Changing a nanobody against a Pseudomonas DUF4136 protein

An isoleucine on one strand of the target, a DUF4136 domain-containing protein from Pseudomonas, sits at the centre of this binding site. Two loops of our binder, a nanobody, converge on it.

Target sequence: MSIYGMSVRDANEVETLGMSDFTLSKLAQVIIPASNSTGQGLRSDYIELDVPGYDPATCFVTIVPRVYAQYEQPGYFDGWGCVPVYRDLGGTKIAIYTYTNRRFATGVGGNYRDEWISSVVESVVEVVRVM

Starting nanobody: QVQLQESGGGLVQAGGSLRLSCAASGRTSSINTMGWFRKAPGKEREFVAAIFLKGDSTYYADSVKGRFAFSRDNAKNTVYLQMNSLKPEDTAVYYCVADDAKVIILYRPDLYPYWGQGTQVTVSS

Here is the predicted structure of the unmutated complex.
């Protein structure tokens, strides 16, 4: 028999977070678009979300795909589809990153080439407060 | 600066259809998303539908999915919401929204920077 509400349960229905233990509030829900592109150099940009009420001590951030796709880049890559990552910026803000910077050795001698790749599926970011 | 002008609201019987329009003007090259929220009496503003202008990906609230259809006319910077199989619970003021950021905000309508004036949709039973 399962207990419902805002419960979190493992595969054996053992409750790890139950409604009688906590109150949960959704503070924000945002869709991040899919992206499939590359370029030269390094990126440092991010999507900033300012979410009143966000505090890493009392909130969870979840990022989940809206659509699972097994192959996102026909012709070149076996793509599993990735979701963005986030970083706490302090205060009520988080950064959402939709790319990876890569550095490649170009051969013998220690020379390098910088590239970035954005290969993310359409995703939902939710900020949830636990009280 | 972006200005949004809605049109197409009105009174319709349950089961009927309406088509809302939202024309964007001003610095429209900075807009990455457009969408619709609605406000019914006694309720908070509710997400209805939105589109990423690059790539034309559309998203719908569960309550309208399959009944409402989003489209656009790129030449006129105008988006449309075709509303079919209307129900009395669809009665609300419908607001066009737009955002510079490449995100669609489903909760927290206060985070959208651009809003139209709203157009009333009334669905009689």
């Amino acid at each position: 028999m399962s207990i419902y509400g805002m419960s979190v349960r493992d595969a054996n229905e053992v409750e790890t977070l139950g409604m009688s233990d906590f109150t949960l509030s959704k503070l924000a829900q945002v869709i991040i678009p899919a992206s499939n592109s590359t370029g030269q150099g390094l990126r440092s940009d991010y999507i900033e979300l300012d979410v009143p009420g966000y505090d890493p001590a009392t909130c969870f951030v979840t990022i989940v795909p809206r659509v699972y796709a097994q192959y996102e880049q026909p012709g070149y890559f076996d793509g599993w589809g990735c979701v963005p990552v986030y970083r706490d910026l302090g205060g009520t803000k988080i950064a959402i990153y939709t790319y990876t910077n890569r550095r490649f050795a170009t051969g013998v001698g220690g020379n390098y080439r910088d590239e970035w790749i954005s290969s993310v599926v359409e995703s939902v970011v939710e900020v949830v407060r636990v009280m | 600066q972006v200005q949004l002008q809605e049109s197409g609201g009105g009174l319709v019987q349950a089961g009927g259809s309406l088509r809302l329009s939202c024309a964007a003007s001003g610095r429209t090259s900075s807009i990455n998303t457009m969408g619709w929220f609605r406000k019914a009496p006694g309720k908070e503003r509710e997400f209805v539908a939105a589109i990423f202008l690059k790539g034309d990906s559309t998203y719908y609230a569960d309550s309208v999915k399959g009944r409402f259809a989003f489209s656009r006319d790129n030449a006129k910077n105008t988006v449309y919401l075709q509303m079919n199989s209307l129900k009395p619970e669809d009665t609300a003021v419908y607001y066009c929204v737009a955002d510079d950021a490449k995100v669609i905000i489903l909760y927290r309508p206060d985070l959208y920077p651009y809003w139209g004036q709203g157009t009333q949709v009334t669905v009689s039973s």

Numbering runs sequentially along each chain, without an antibody scheme. The structures and binding changes here are computational predictions, not observations.

That isoleucine is the target's I31. The binder's CDR3 lies along its strand, with I104, L106 and Y107 making backbone hydrogen bonds to target I31 and Q29. From CDR2, F52 and Y59 also touch I31, and Y59 reaches target R66 and E122. Each round makes one change to the baseline, the best binder so far.

We begin in CDR2. Carrying F52W, the nanobody is probably a weaker binder than the baseline. The phenylalanine rests against target I31 and P33, nonpolar partners well suited to its ring. With tryptophan the complex has no reliable predicted arrangement, so we can only infer that the larger ring fits less well. F52 stays.

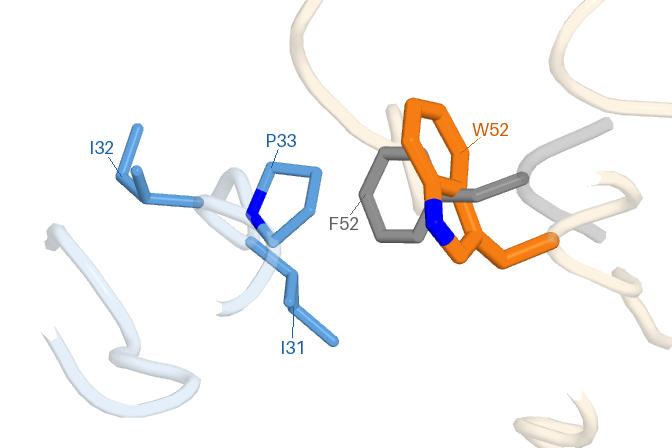
F52W beside target I31, I32 and P33, with the old side chain gray, the new one orange and target residues blue. In every panel, a dashed line is a polar contact in that particular model; the text counts only contacts that most of the models share.

In CDR3, L106H sharply lowers predicted affinity. The leucine touches target Q29 and I31 while its backbone hydrogen-bonds to Q29. The histidine variant cannot be placed with confidence. A polar ring is plausibly a poor substitute for an aliphatic side chain against I31, and we keep the leucine.

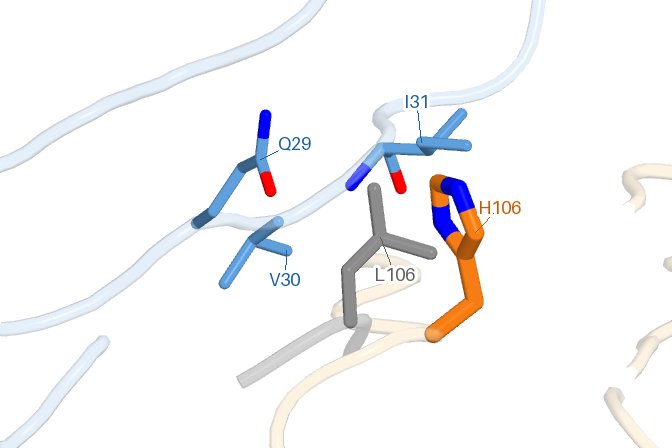
L106H laid onto the earlier pose, near target Q29, V30 and I31.

With L106F in place, modelled binding is weaker than for the baseline. Phenylalanine is nonpolar like leucine, yet its position against target Q29 and I31 is uncertain. Hydrophobicity alone seems insufficient, perhaps because a broad, flat ring crowds the paired backbones. The baseline stands.

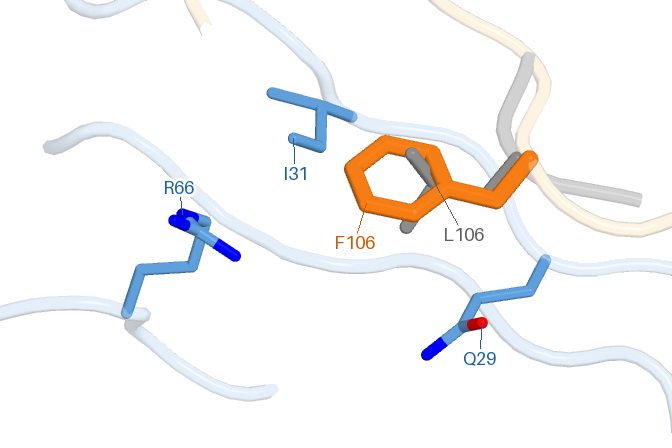
L106F near target Q29, I31 and R66.

Carrying I104Y, the nanobody is probably a much weaker binder. The binder's I104 meets target I31 through both its side chain and a backbone hydrogen bond. Isoleucine branches at the beta carbon, which favors an extended strand. Tyrosine gives no dependable pose and may be too bulky here, so I104 remains.

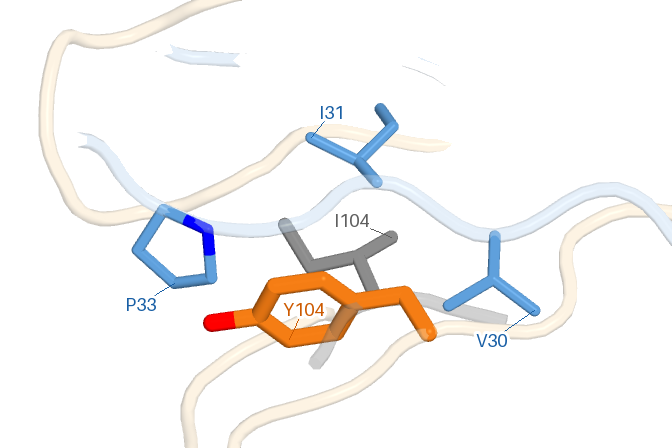
I104Y near target V30, I31 and P33.

The change Y107F lowers predicted affinity. The tyrosine lies across target K26, A28 and Q29, and its backbone bonds to Q29. Phenylalanine lacks only the hydroxyl, yet its binding geometry is unresolved. The contacts do not explain this, since the tyrosine's hydrogen bond does not involve that hydroxyl. We retain Y107.

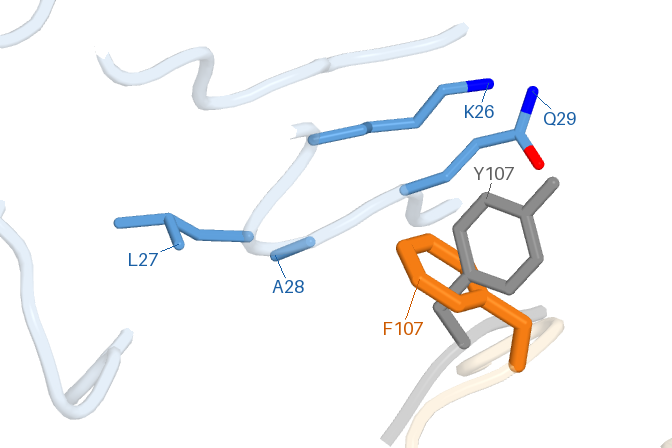
Y107F near target K26, L27, A28 and Q29.

With L106A in place, computed binding is far weaker than for the baseline, and no trustworthy pose emerges. Alanine could still offer a backbone hydrogen bond to target Q29, but its methyl group would cover little of I31. We infer that the side chain matters as well as the backbone, and leave the baseline alone.

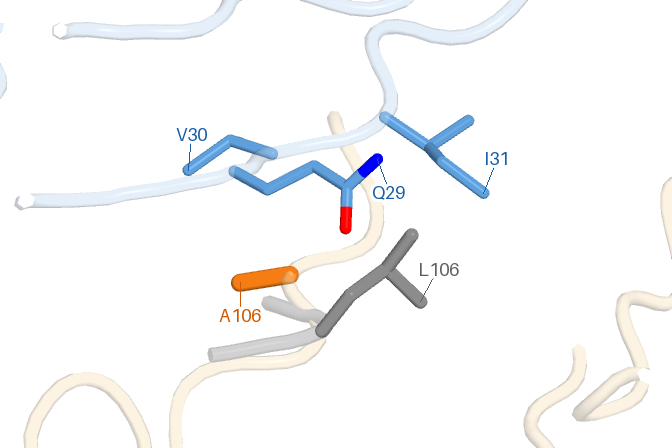
L106A laid onto the earlier pose, near target Q29, V30 and I31.

Carrying I104F, the nanobody probably binds much more weakly. Again the close pairing of binder I104 with target I31 gives way to an uncertain complex. Phenylalanine has no hydroxyl and fares poorly just as tyrosine does, which points to the ring itself, or the lost branching, as the difficulty. Isoleucine stays.

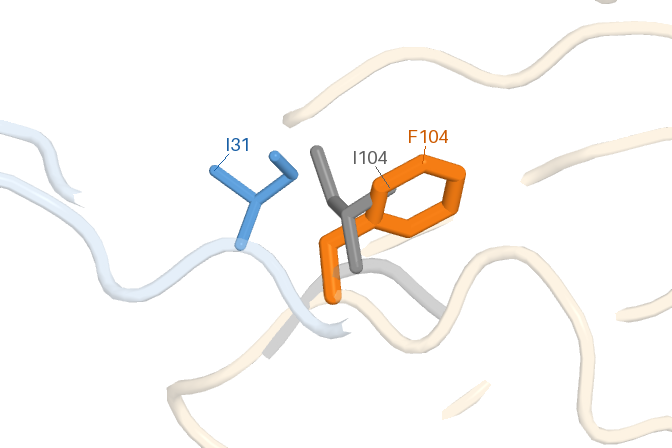
I104F beside target I31.

The change L106P greatly lowers expected affinity, and the binder finds no convincing placement. Proline has no amide hydrogen to donate and restricts the backbone's angles. It would therefore be likely to disturb the strand pairing that leucine makes with target Q29. The starting design is still our baseline.

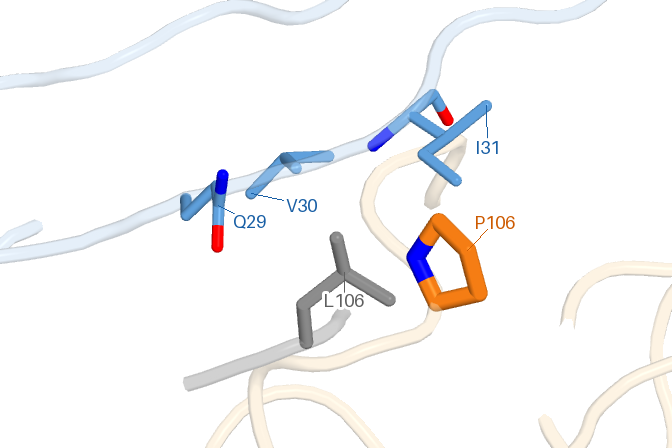
L106P laid onto the earlier pose, near target Q29, V30 and I31.

With Y59H in place, predicted binding is far stronger than for the baseline. The tyrosine touches target I31, R66 and E122 and hydrogen-bonds to E122. Histidine preserves all of this and adds a hydrogen bond to R66, while the binder's S57 gains one to E122. A compact ring that can both donate and accept seems well matched to these oppositely charged target residues. Y59H enters the baseline.

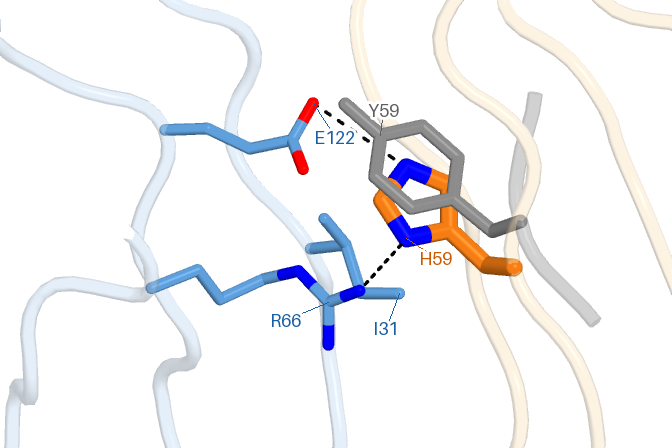
Y59H near target I31, R66 and E122.

Carrying L106V, the nanobody is probably a stronger binder than this new baseline. Valine keeps leucine's contacts with target Q29 and I31, including the backbone bond. Nearby, the binder's R108 gains contact with target A28 and a hydrogen bond to the backbone of target P52. Valine's short, beta-branched shape may settle the strand while still covering I31, a combination that histidine, phenylalanine, alanine and proline lack. The baseline becomes Y59H/L106V.

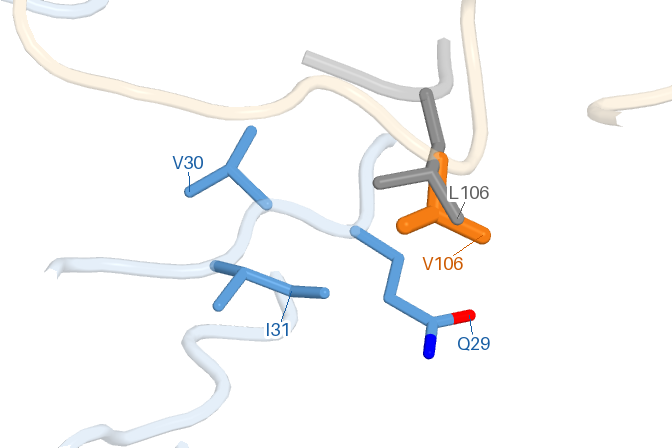
L106V near target Q29, V30 and I31.

The change I105Y lowers predicted affinity by a wide margin. In the baseline, the binder's I105 rests on target V30, one branched nonpolar side chain against another. Tyrosine leaves the pose in doubt, and its long ring may simply not fit there. We keep I105.

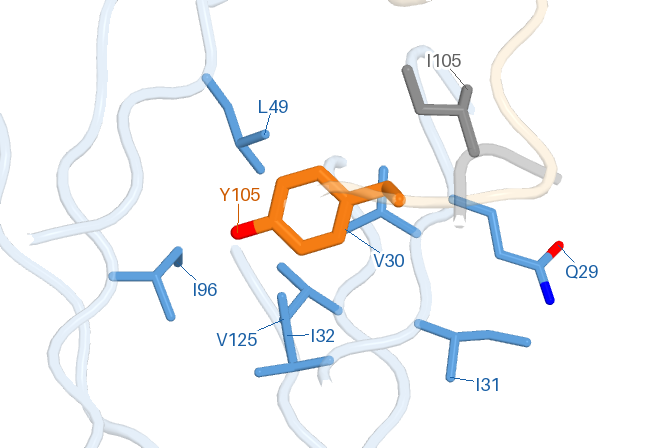
I105Y laid onto the earlier pose, with target residues including V30, I32, L49, I96 and V125.

With F52I in place, modelled binding is far weaker. In the current baseline the binder's F52 spans target I31, I32 and P33, whereas the isoleucine variant has no well-defined complex. Taken with tryptophan, this suggests that the patch suits a flat ring of about phenylalanine's size. F52 is retained.

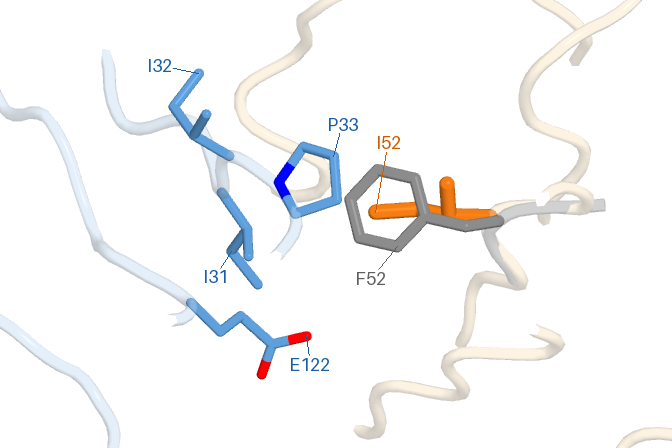
F52I laid onto the earlier pose, near target I31, I32, P33 and E122.

Carrying I105K, the nanobody is probably a much weaker binder. Where isoleucine sits firmly on target V30, lysine only grazes Q29 and V30. The binder's Y107 loses its backbone bond to target Q29 and its contact with L27, and binder K102 leaves target P33. New contacts, from binder V103 to target V30 and binder R108 to target P52, evidently do not compensate. A flexible, charged chain appears to loosen the strand pairing, so I105 stays.

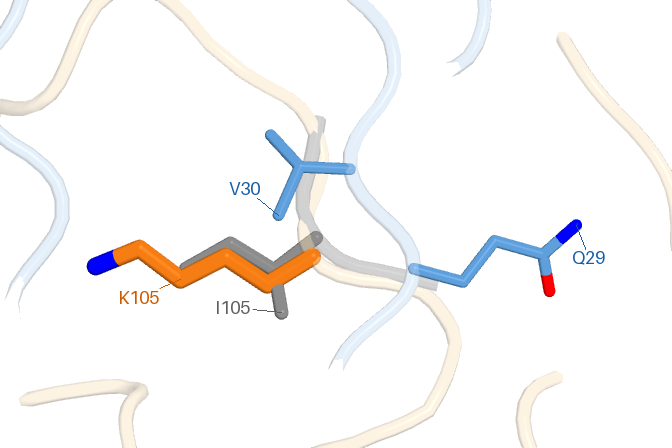
I105K near target Q29 and V30.

The change H59R steeply lowers computed affinity. Histidine touches target I31 and hydrogen-bonds to both R66 and E122. Arginine might pair with the glutamate, but it is long and would bring positive charge close to R66. That explanation is tentative, because the variant cannot be positioned reliably. The baseline keeps H59.

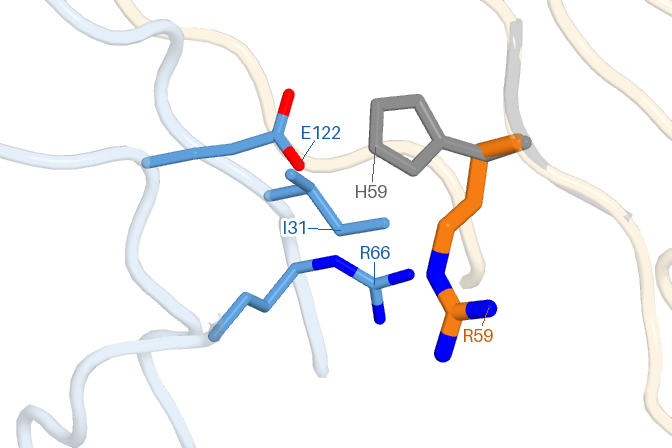
H59R laid onto the earlier pose, near target I31, R66 and E122.

With D110G in place, predicted binding is about the same as for the baseline. This CDR3 aspartate only brushes target P52, and glycine makes no lasting contact with the target. The side chain apparently contributes little at the rim of the site. With nothing gained, we keep D110.

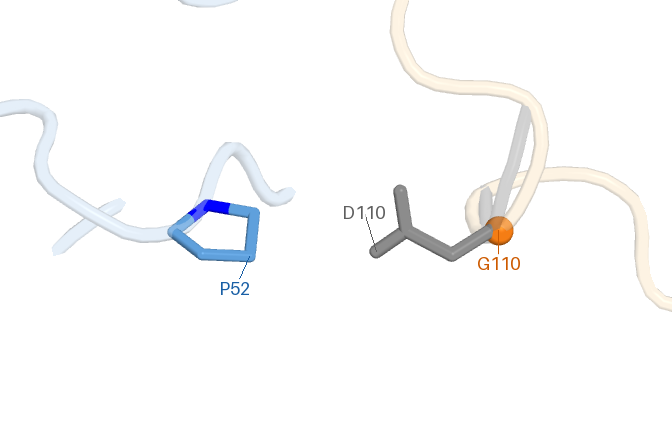
D110G near target P52.

Carrying A101R, the nanobody is probably a stronger binder than the baseline. Alanine at this CDR3 position has no consistent contact with the target. Arginine lies against target I47 and hydrogen-bonds to the backbone of E48, so its length and its polar tip both appear useful. Note that the bond goes to the glutamate's backbone and is not a salt bridge. A101R is carried forward.

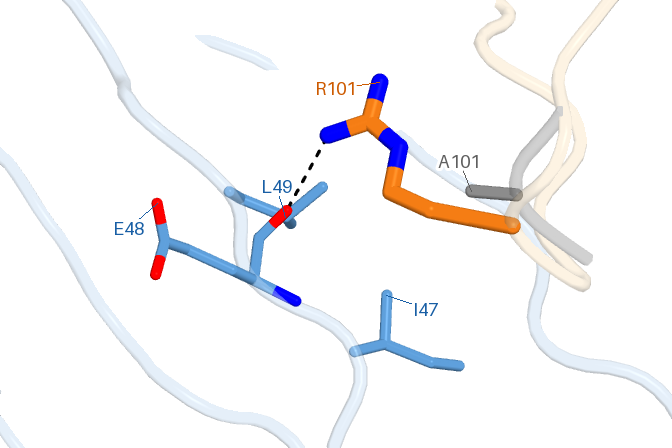
A101R near target I47, E48 and L49.

The best design overall is Y59H/A101R/L106V. It is predicted to bind far more strongly than the starting nanobody, and its interface is modelled with confidence.

Final nanobody: QVQLQESGGGLVQAGGSLRLSCAASGRTSSINTMGWFRKAPGKEREFVAAIFLKGDSTHYADSVKGRFAFSRDNAKNTVYLQMNSLKPEDTAVYYCVADDRKVIIVYRPDLYPYWGQGTQVTVSS

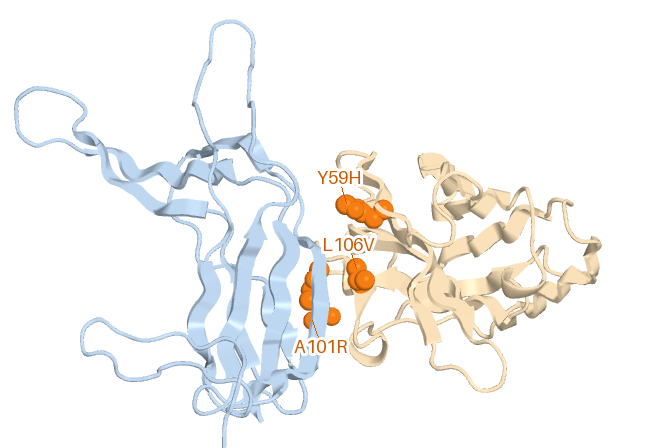
The whole final complex, with the target pale blue, the binder pale orange and the side chains that differ from the start as orange spheres.

What does this target want from a binder? The predictions favor a CDR3 that pairs with the target strand at Q29 and I31, through the backbones of binder residues 104, 106 and 107. Branched aliphatic side chains suit this stretch: isoleucine at 104 against target I31, isoleucine at 105 against V30, and valine at 106 against Q29 and I31. Tyrosine is preferred to phenylalanine at 107.

Around that strand, the predictions favor phenylalanine at binder position 52 over target I31 to P33, histidine at 59 bridging target R66 and E122, and arginine at 101 reaching target I47 and the E48 backbone. Binder position 110 seems indifferent to losing its side chain. The choices predicted to weaken binding, and so to avoid, include rings at binder positions 104 to 106, lysine at 105, alanine or proline at 106, tryptophan or isoleucine at 52, and arginine at 59.